# Nanobody designs against an ANTAR domain-containing protein from Mycobacteriaceae

Target sequence: MFTASNPLDSVSATVTFGGHLVGVALAPRVVEMTEAELAEEIVVIAALARRQSMAAQHVVVAGYMAELGHDCVAVRSLLEDQVGLPSPASVLAARAALFAERYAEEVD

Starting nanobody, numbered sequentially along the chain: QVQLVESGGGLVQVGGSLRLSCVVSGSISSGNVMGWYRQAPGKRREMVADITYSGITYYAGSVKGRFTISRDNAKKTSYLQMNNVKPEDTGVYYCRLFRGRHYWGQGTQVTVSS

Folding the sequences together gives this model.
Amino acid sequence: MFTASNPLDSVSATVTFGGHLVGVALAPRVVEMTEAELAEEIVVIAALARRQSMAAQHVVVAGYMAELGHDCVAVRSLLEDQVGLPSPASVLAARAALFAERYAEEVD
Amino acid sequence: QVQLVESGGGLVQVGGSLRLSCVVSGSISSGNVMGWYRQAPGKRREMVADITYSGITYYAGSVKGRFTISRDNAKKTSYLQMNNVKPEDTGVYYCRLFRGRHYWGQGTQVTVSS
């Protein structure tokens, strides 16, 4: 199971290894959001949880291919560029960029 | 830096039409909600309409059927088409962006005259 949450922990989404959404958790502070805003926050956080599951798939496939003697750099490149499975590092970077863009405080 | 710039406010006769625009400086993406709020003198600021990035719309009951919200994601702009305006529509109209948190415009005055 893979869980992602927004920075305030008001919205959390959980997906399976295969990326299927199995749960959404909402904290009481979500009442400060409109219906449109909450719906979009859930979509954003669920997509992040799905990316985490794809990174787990990347690790599993890369590990299997390494056991078969394939070149690690080539396999990881193929998984990201051709298969569409982001690496754990790529997902972590994408999460950081999303949070900075979406939740950054306005400069005084 | 996120800034919201409203335009299109002014004087309009009862039963008339007016179109408000709001341009966002900065990026917008999936999950960003654009909206319009209004505040009449002596009242709380109230939601008028919201629109999601994909175009799903929500309206206050008092404006449903008369007002239409739309957005152009390429221009980072939301529009509020106000038709068949009534005296109770008078107030300051604020553009709002939700991007994990709320951003507000400065407001534009709409005055409905008889």

All structures and binding outcomes here are computational predictions, not measurements.

## 1. Binder Val33 and Arg101

The first mutant had threonine in place of Val33 (CDR1) and glycine in place of Arg101 (CDR3). Valine had packed against the target's Ala36, Glu37 and Glu40, while arginine had hydrogen-bonded to the backbone of its Ala104 and rested against Glu105.

The mutant's predicted affinity was far below that of the starting design, which remained the parent. No reliable binding pose emerged. Either a more polar packing residue or the loss of a positive charge beside this acidic surface could have been responsible.

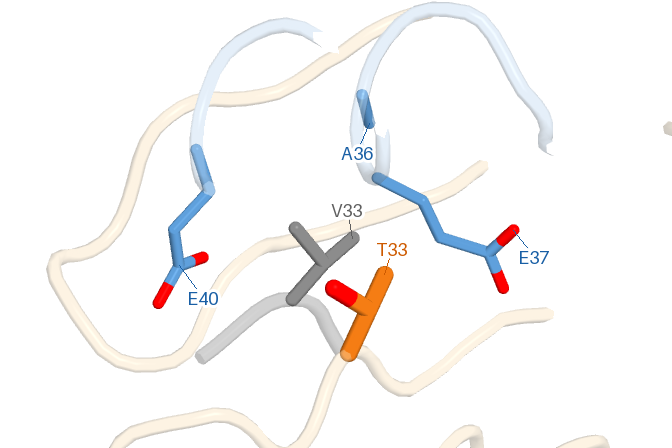
Threonine in place of Val33 near target Ala36, Glu37 and Glu40, with the old side chain gray, the new one orange and the target's residues blue. Throughout, dashed lines are the polar contacts of just the one model drawn; the text counts only contacts that most of the models share.

## 2. Binder Ser29 and Tyr58

This mutant carried phenylalanine in place of Ser29 (CDR1) and tryptophan in place of Tyr58 (CDR2). Serine had only grazed the target's Glu101, and tyrosine had lain against its Glu35 and Ala36.

For this pair, predicted binding was higher, and the mutant became the parent. Trp58 kept tyrosine's partners, Phe29 found no lasting contact, and the binder's Arg99 stopped packing against target Glu101. The larger indole may have covered the helix better, but neither substitution was tested alone.

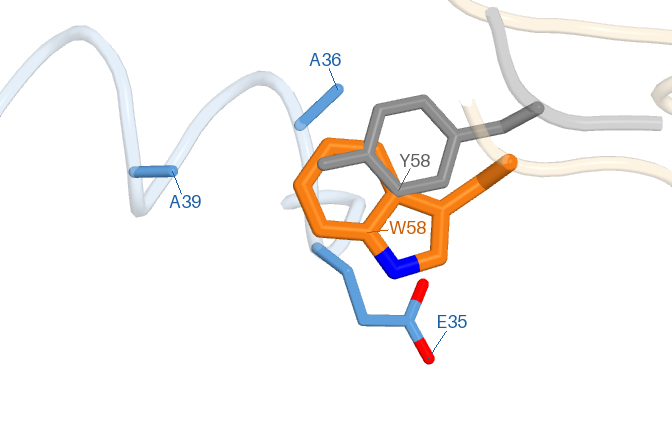
Tryptophan in place of Tyr58, with target Glu35, Ala36 and Ala39.

## 3. Binder Phe98 and Arg99

Methionine went in place of Phe98 and glutamine in place of Arg99, both in CDR3. The ring had packed against the target's Met33 and Glu37. The arginine had formed a salt bridge with target Glu101, close to the like charge of target Arg102.

The prediction placed this mutant far below the parent, with no dependable pose. It had given up a rigid ring and a charge pair at once, so the cost could not be assigned to either.

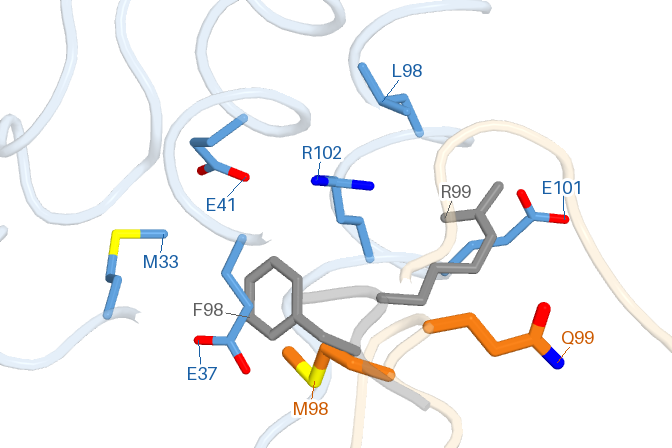
Methionine and glutamine in place of Phe98 and Arg99, with target Met33, Glu37, Glu101 and Arg102.

## 4. Binder Asn32

Here tyrosine stood in place of Asn32, a CDR1 residue that had only brushed the target's Glu40.

Predicted affinity was about the same, and the parent was kept. Tyr32 was just as peripheral. The binder's Phe29 now reached target Leu98, its backbone and Ser30 hydrogen-bonded to target Glu101, and the binder's Arg99 was no longer close to target Arg102. These apparent gains brought no net benefit.

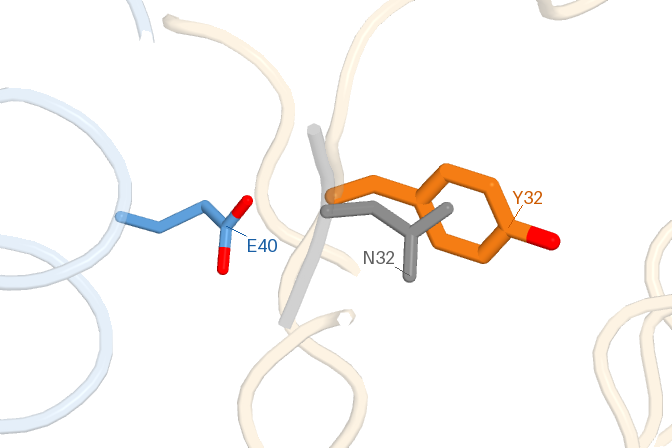
Tyrosine in place of Asn32, with target Glu40.

## 5. Binder Arg99

This mutant had histidine in place of Arg99, the residue that paired with the target's Glu101 beside its Arg102.

With histidine, modelled binding held roughly steady, and the parent stayed. His99 packed against both target residues without a salt bridge. New packing and relief from charge repulsion may have offset the lost ion pair.

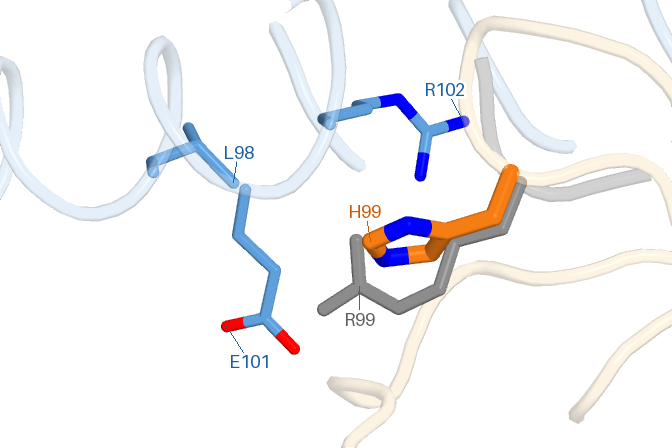
Histidine in place of Arg99, with target Leu98, Glu101 and Arg102.

## 6. Binder Phe98

The sole substitution was leucine in place of Phe98, whose ring had rested on the target's Met33 and Glu37.

Modelling ranked the leucine mutant far below the parent and gave no credible pose. Hydrophobicity alone was apparently insufficient, perhaps because a branched side chain fitted poorly where a flat ring had lain.

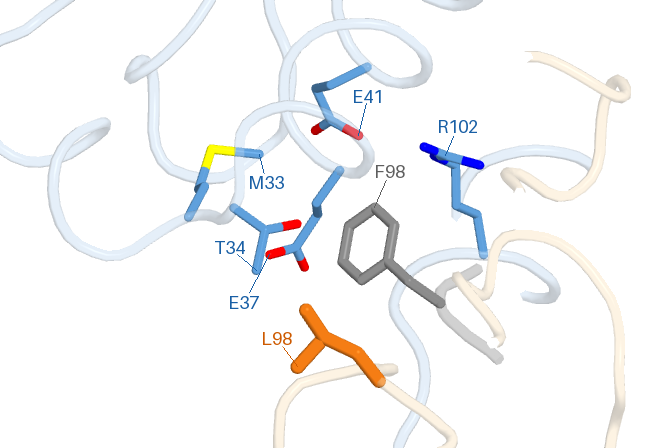
Leucine in place of Phe98, with target Met33, Glu37 and Glu41.

## 7. Binder Thr52

Serine went in place of Thr52, a CDR2 residue that had packed against the target's Ala36.

The mutant's expected affinity was lower than the parent's. Ser52 left Ala36 and only skimmed target Glu40, and the backbone of the binder's Tyr53 lost its hydrogen bond to that glutamate. Threonine's methyl group probably supplied the nonpolar contact and helped position the loop.

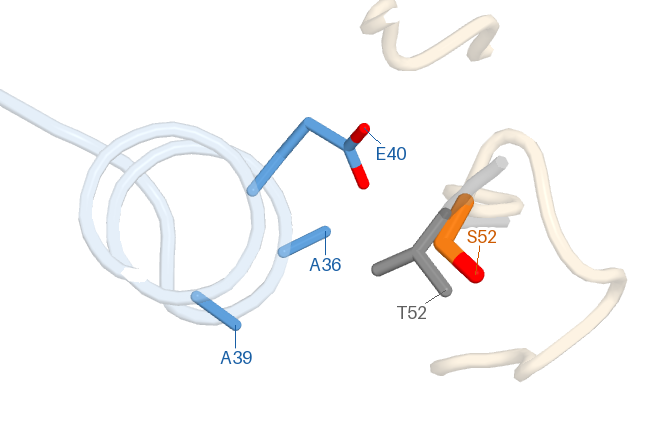
Serine in place of Thr52, with target Ala36, Ala39 and Glu40.

## 8. Binder Tyr53 and Arg96

This mutant combined leucine in place of Tyr53 (CDR2) with asparagine in place of Arg96 (CDR3). Tyrosine's backbone had hydrogen-bonded to the target's Glu40, and arginine had formed a salt bridge with its Glu37.

For this combination, computed binding fell far below the parent's, and the pose was uncertain. Leucine could in principle make the same backbone bond, so the missing salt bridge was the likelier cause, though it was not isolated.

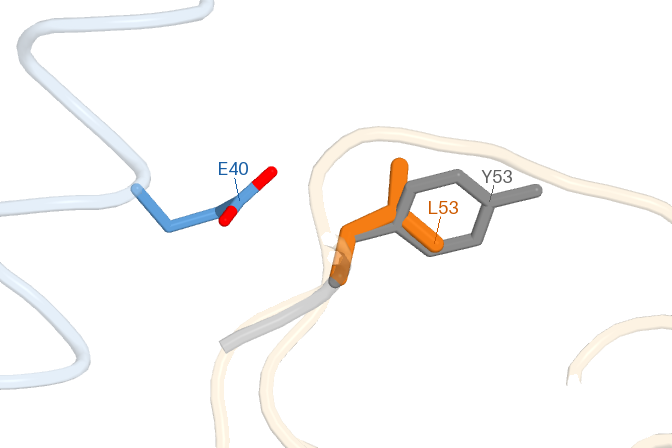
Leucine in place of Tyr53, with target Glu40.

## 9. Binder Asp50 and Phe98

Serine was put in place of Asp50 (CDR2) and tryptophan in place of Phe98. Aspartate had hydrogen-bonded to the target's Thr34 and packed against Ala36, while phenylalanine had covered its Met33 and Glu37.

The calculation put the mutant below the parent. Ser50 lost the hydrogen bond and hardly reached Ala36. Trp98 kept the ring's contacts and added target Glu41, and the binder's Arg99 regained packing on target Glu101. However, the binder's Val33 and His102 both lost hold of target Glu37. Crowding by the indole, the missing bond to Thr34, or both may have outweighed the gains.

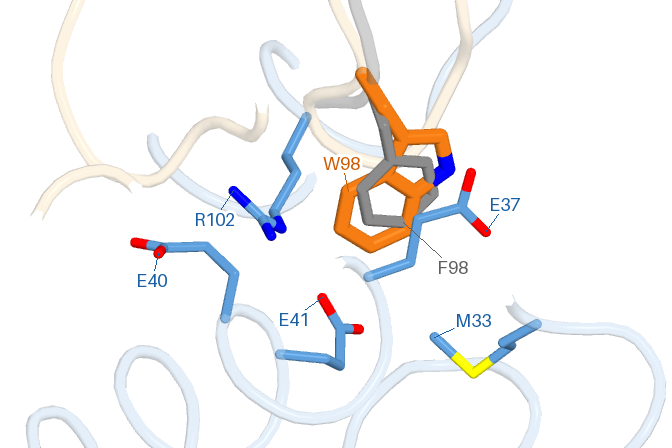
Tryptophan in place of Phe98, with target Met33, Glu37 and Glu41.

## 10. Binder Asn32 and Phe98

This mutant had serine in place of Asn32, at the fringe of the target's Glu40, and glycine in place of Phe98, which had packed on its Met33 and Glu37.

Predicted affinity was far weaker than the parent's, and no convincing pose was found. Since position 32 had tolerated tyrosine, suspicion fell on the glycine, which removed the ring and may have loosened CDR3.

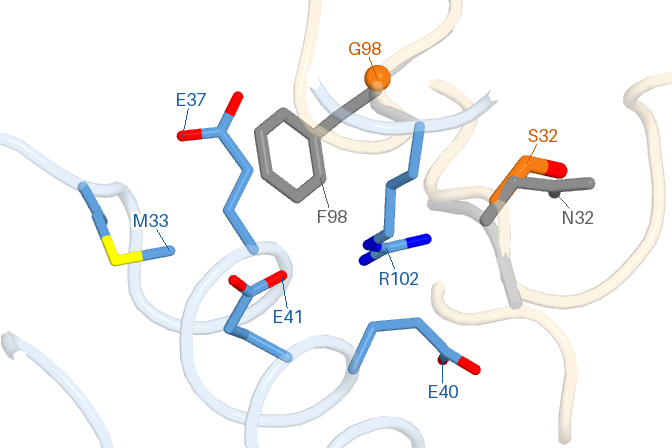
Glycine and serine in place of Phe98 and Asn32, with target Met33, Glu37 and Glu40.

## 11. Binder Trp58 and Arg99

Phenylalanine went in place of Trp58 and serine in place of Arg99. The indole had lain on the target's Glu35 and Ala36, and the arginine had paired with its Glu101.

For these substitutions, modelled binding was much lower than the parent's. Phe58 kept the same partners and the binder's Phe29 reached target Leu98, but Ser99 made only glancing contact with target Arg102. Unlike histidine, serine offered no packing in exchange for the salt bridge. That may explain the drop, although the smaller ring at position 58 could have contributed.

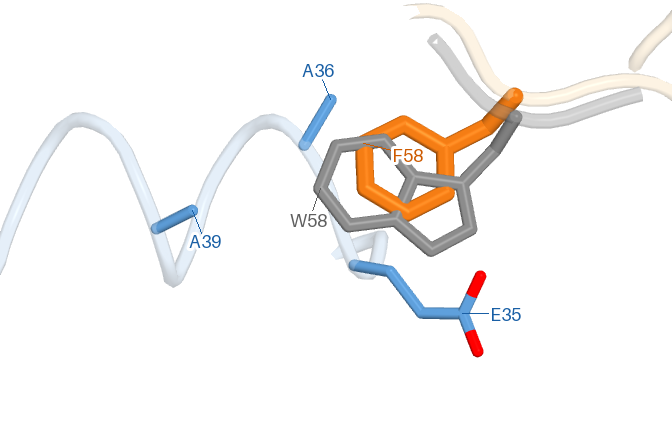
Phenylalanine in place of Trp58, with target Glu35, Ala36 and Ala39.

## 12. Binder Asp50 and Arg101

This mutant carried methionine in place of both Asp50 and Arg101. Aspartate had engaged the target's Thr34 and Ala36. Arginine had hydrogen-bonded to the backbone of target Ala104 and, in this parent, packed against Glu106.

The prediction ranked it far below the parent, without a trustworthy pose. Methionine could reproduce neither side chain's hydrogen bonding, and either loss might have mattered.

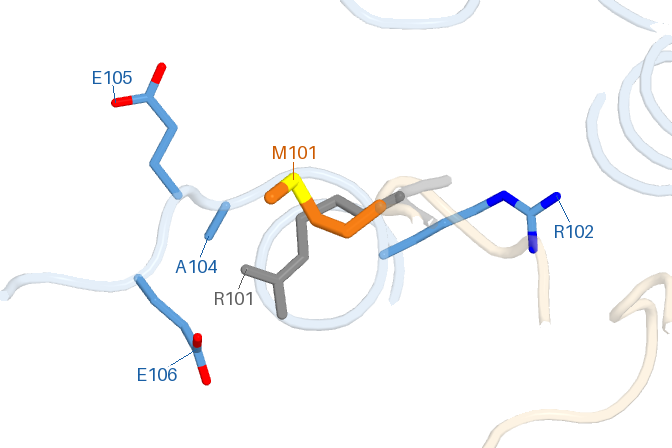
Methionine in place of Arg101, laid onto the parent's pose, with target Ala104, Glu105 and Glu106.

## 13. Binder Gly31 and Phe98

Glutamate stood in place of Gly31 (CDR1) and asparagine in place of Phe98. Glycine's backbone had hydrogen-bonded to the target's Arg102, and the ring had contacted its Met33 and Glu37.

Computed affinity was far lower than the parent's, and the pose was unresolved. The glutamate added bulk and negative charge near target Glu40, but its effect could not be separated from the loss of the ring.

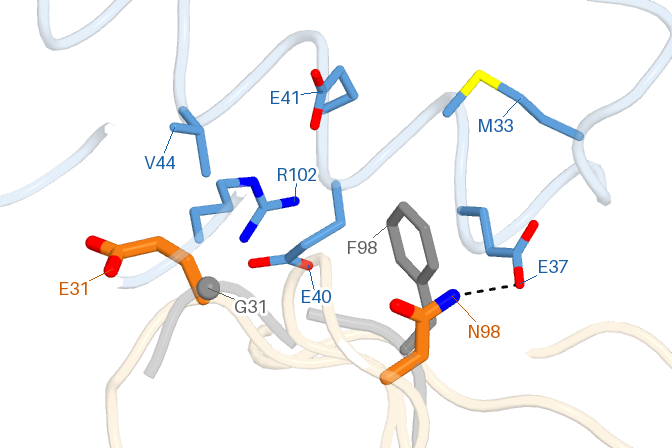
Glutamate and asparagine in place of Gly31 and Phe98, with target Met33, Glu37, Glu40 and Arg102.

## 14. Binder Phe98

This time asparagine in place of Phe98, the ring against the target's Met33 and Glu37, was the only substitution.

For asparagine alone, predicted binding was again far below the parent's, with no reliable pose. A polar amide probably suited the nonpolar contact poorly. It was enough to account for the previous result, leaving the effect of Glu31 unknown.

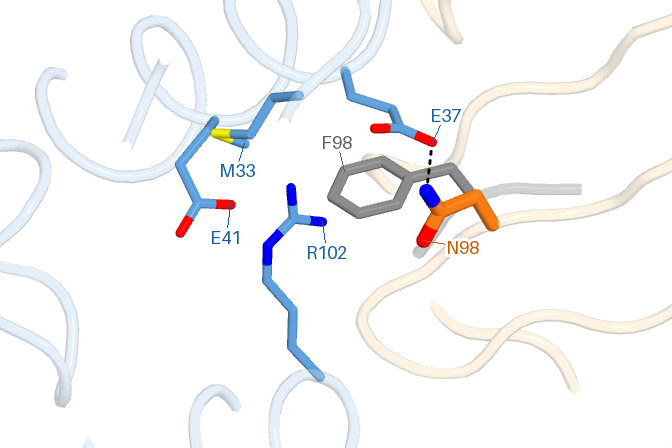
Asparagine in place of Phe98, with target Met33, Glu37 and Glu41.

## 15. Binder His102

This mutant had arginine in place of His102, a CDR3 residue that had packed against and hydrogen-bonded to the target's Glu37.

Modelling placed it above the parent, and it became the new parent. The arginine formed a salt bridge with Glu37 and a hydrogen bond to the backbone of target Glu32. The binder's Arg99 gained packing on target Glu101 and Arg102, and its Arg101 on target Glu105, while its Val33 lost contact with Glu37. Greater reach and a full positive charge probably suited this acidic patch.

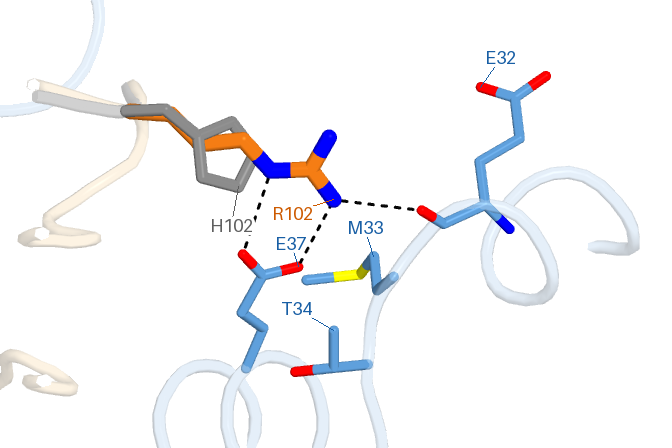
Arginine in place of His102, with target Glu32, Met33 and Glu37.

## 16. Binder Phe98

Alanine went in place of Phe98, which in the new parent still packed against the target's Met33 and Glu37.

The mutant's predicted affinity was lower than the parent's. Ala98 touched Glu37, as the binder's Val33 did once more, but the likely cost was losing target Met33. The contacts did not explain why alanine fared less badly than leucine or asparagine, and the parents differed.

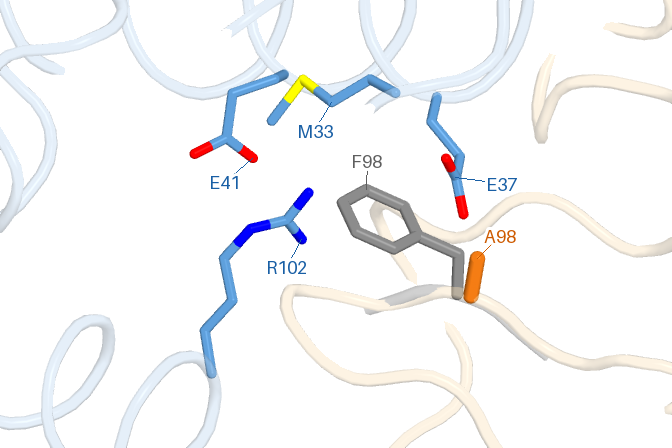
Alanine in place of Phe98, with target Met33, Glu37 and Glu41.

## 17. Binder Val33

This mutant had tryptophan in place of Val33, which had sat against the target's Ala36 and Glu40.

For tryptophan, computed binding was far below the parent's, and no firm pose emerged. The indole was probably too bulky for a position so close to the target helix.

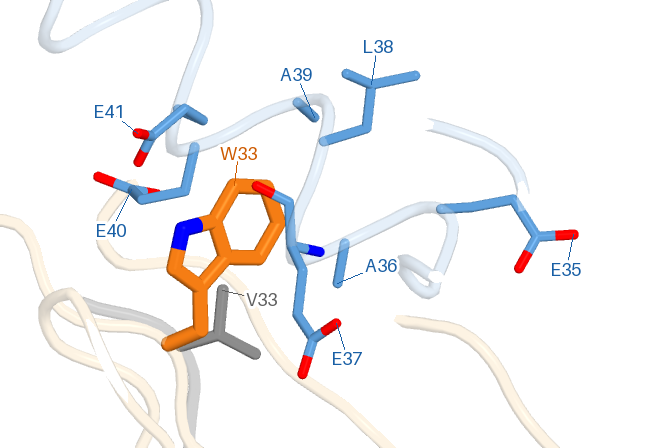
Tryptophan in place of Val33, laid onto the parent's pose, with target Ala36, Glu37 and Glu40.

## The resulting design

The best design was mutant 15, with phenylalanine in place of Ser29, tryptophan in place of Tyr58 and arginine in place of His102. Its predicted binding was far better than the starting design's, and its modelled interface was of moderate confidence.

Its sequence: QVQLVESGGGLVQVGGSLRLSCVVSGSIFSGNVMGWYRQAPGKRREMVADITYSGITWYAGSVKGRFTISRDNAKKTSYLQMNNVKPEDTGVYYCRLFRGRRYWGQGTQVTVSS

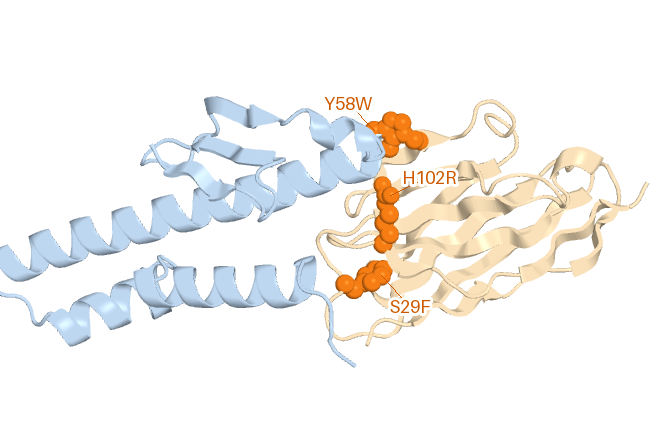
The final complex, with the target pale blue, the binder pale orange and the side chains that differ from the start as orange spheres.

## What the predictions favored

The predictions favored positive charge and close packing around the target's Glu37. The binder's Arg96 and Arg102 both paired with it, and Phe98 covered it together with target Met33. Every mutant that replaced this phenylalanine was predicted to bind less well, including those with only leucine, asparagine or alanine.

Around the target's Ala36, the preferred binder residues were a compact valine at 33, threonine rather than serine at 52, and an aromatic ring at 58, where tryptophan's benefit was seen only alongside Phe29. The binder's Asp50 bonded to target Thr34 and its Arg101 to the backbone of target Ala104. Both seemed worth keeping, though neither was changed alone.

Binder position 99 accepted arginine or histidine against target Glu101, and position 32 accepted tyrosine without gain. The predictions argued against bulk at binder position 33, against losing the ring at 98 and, less certainly, against trading the interface arginines for neutral side chains that offered no packing in return.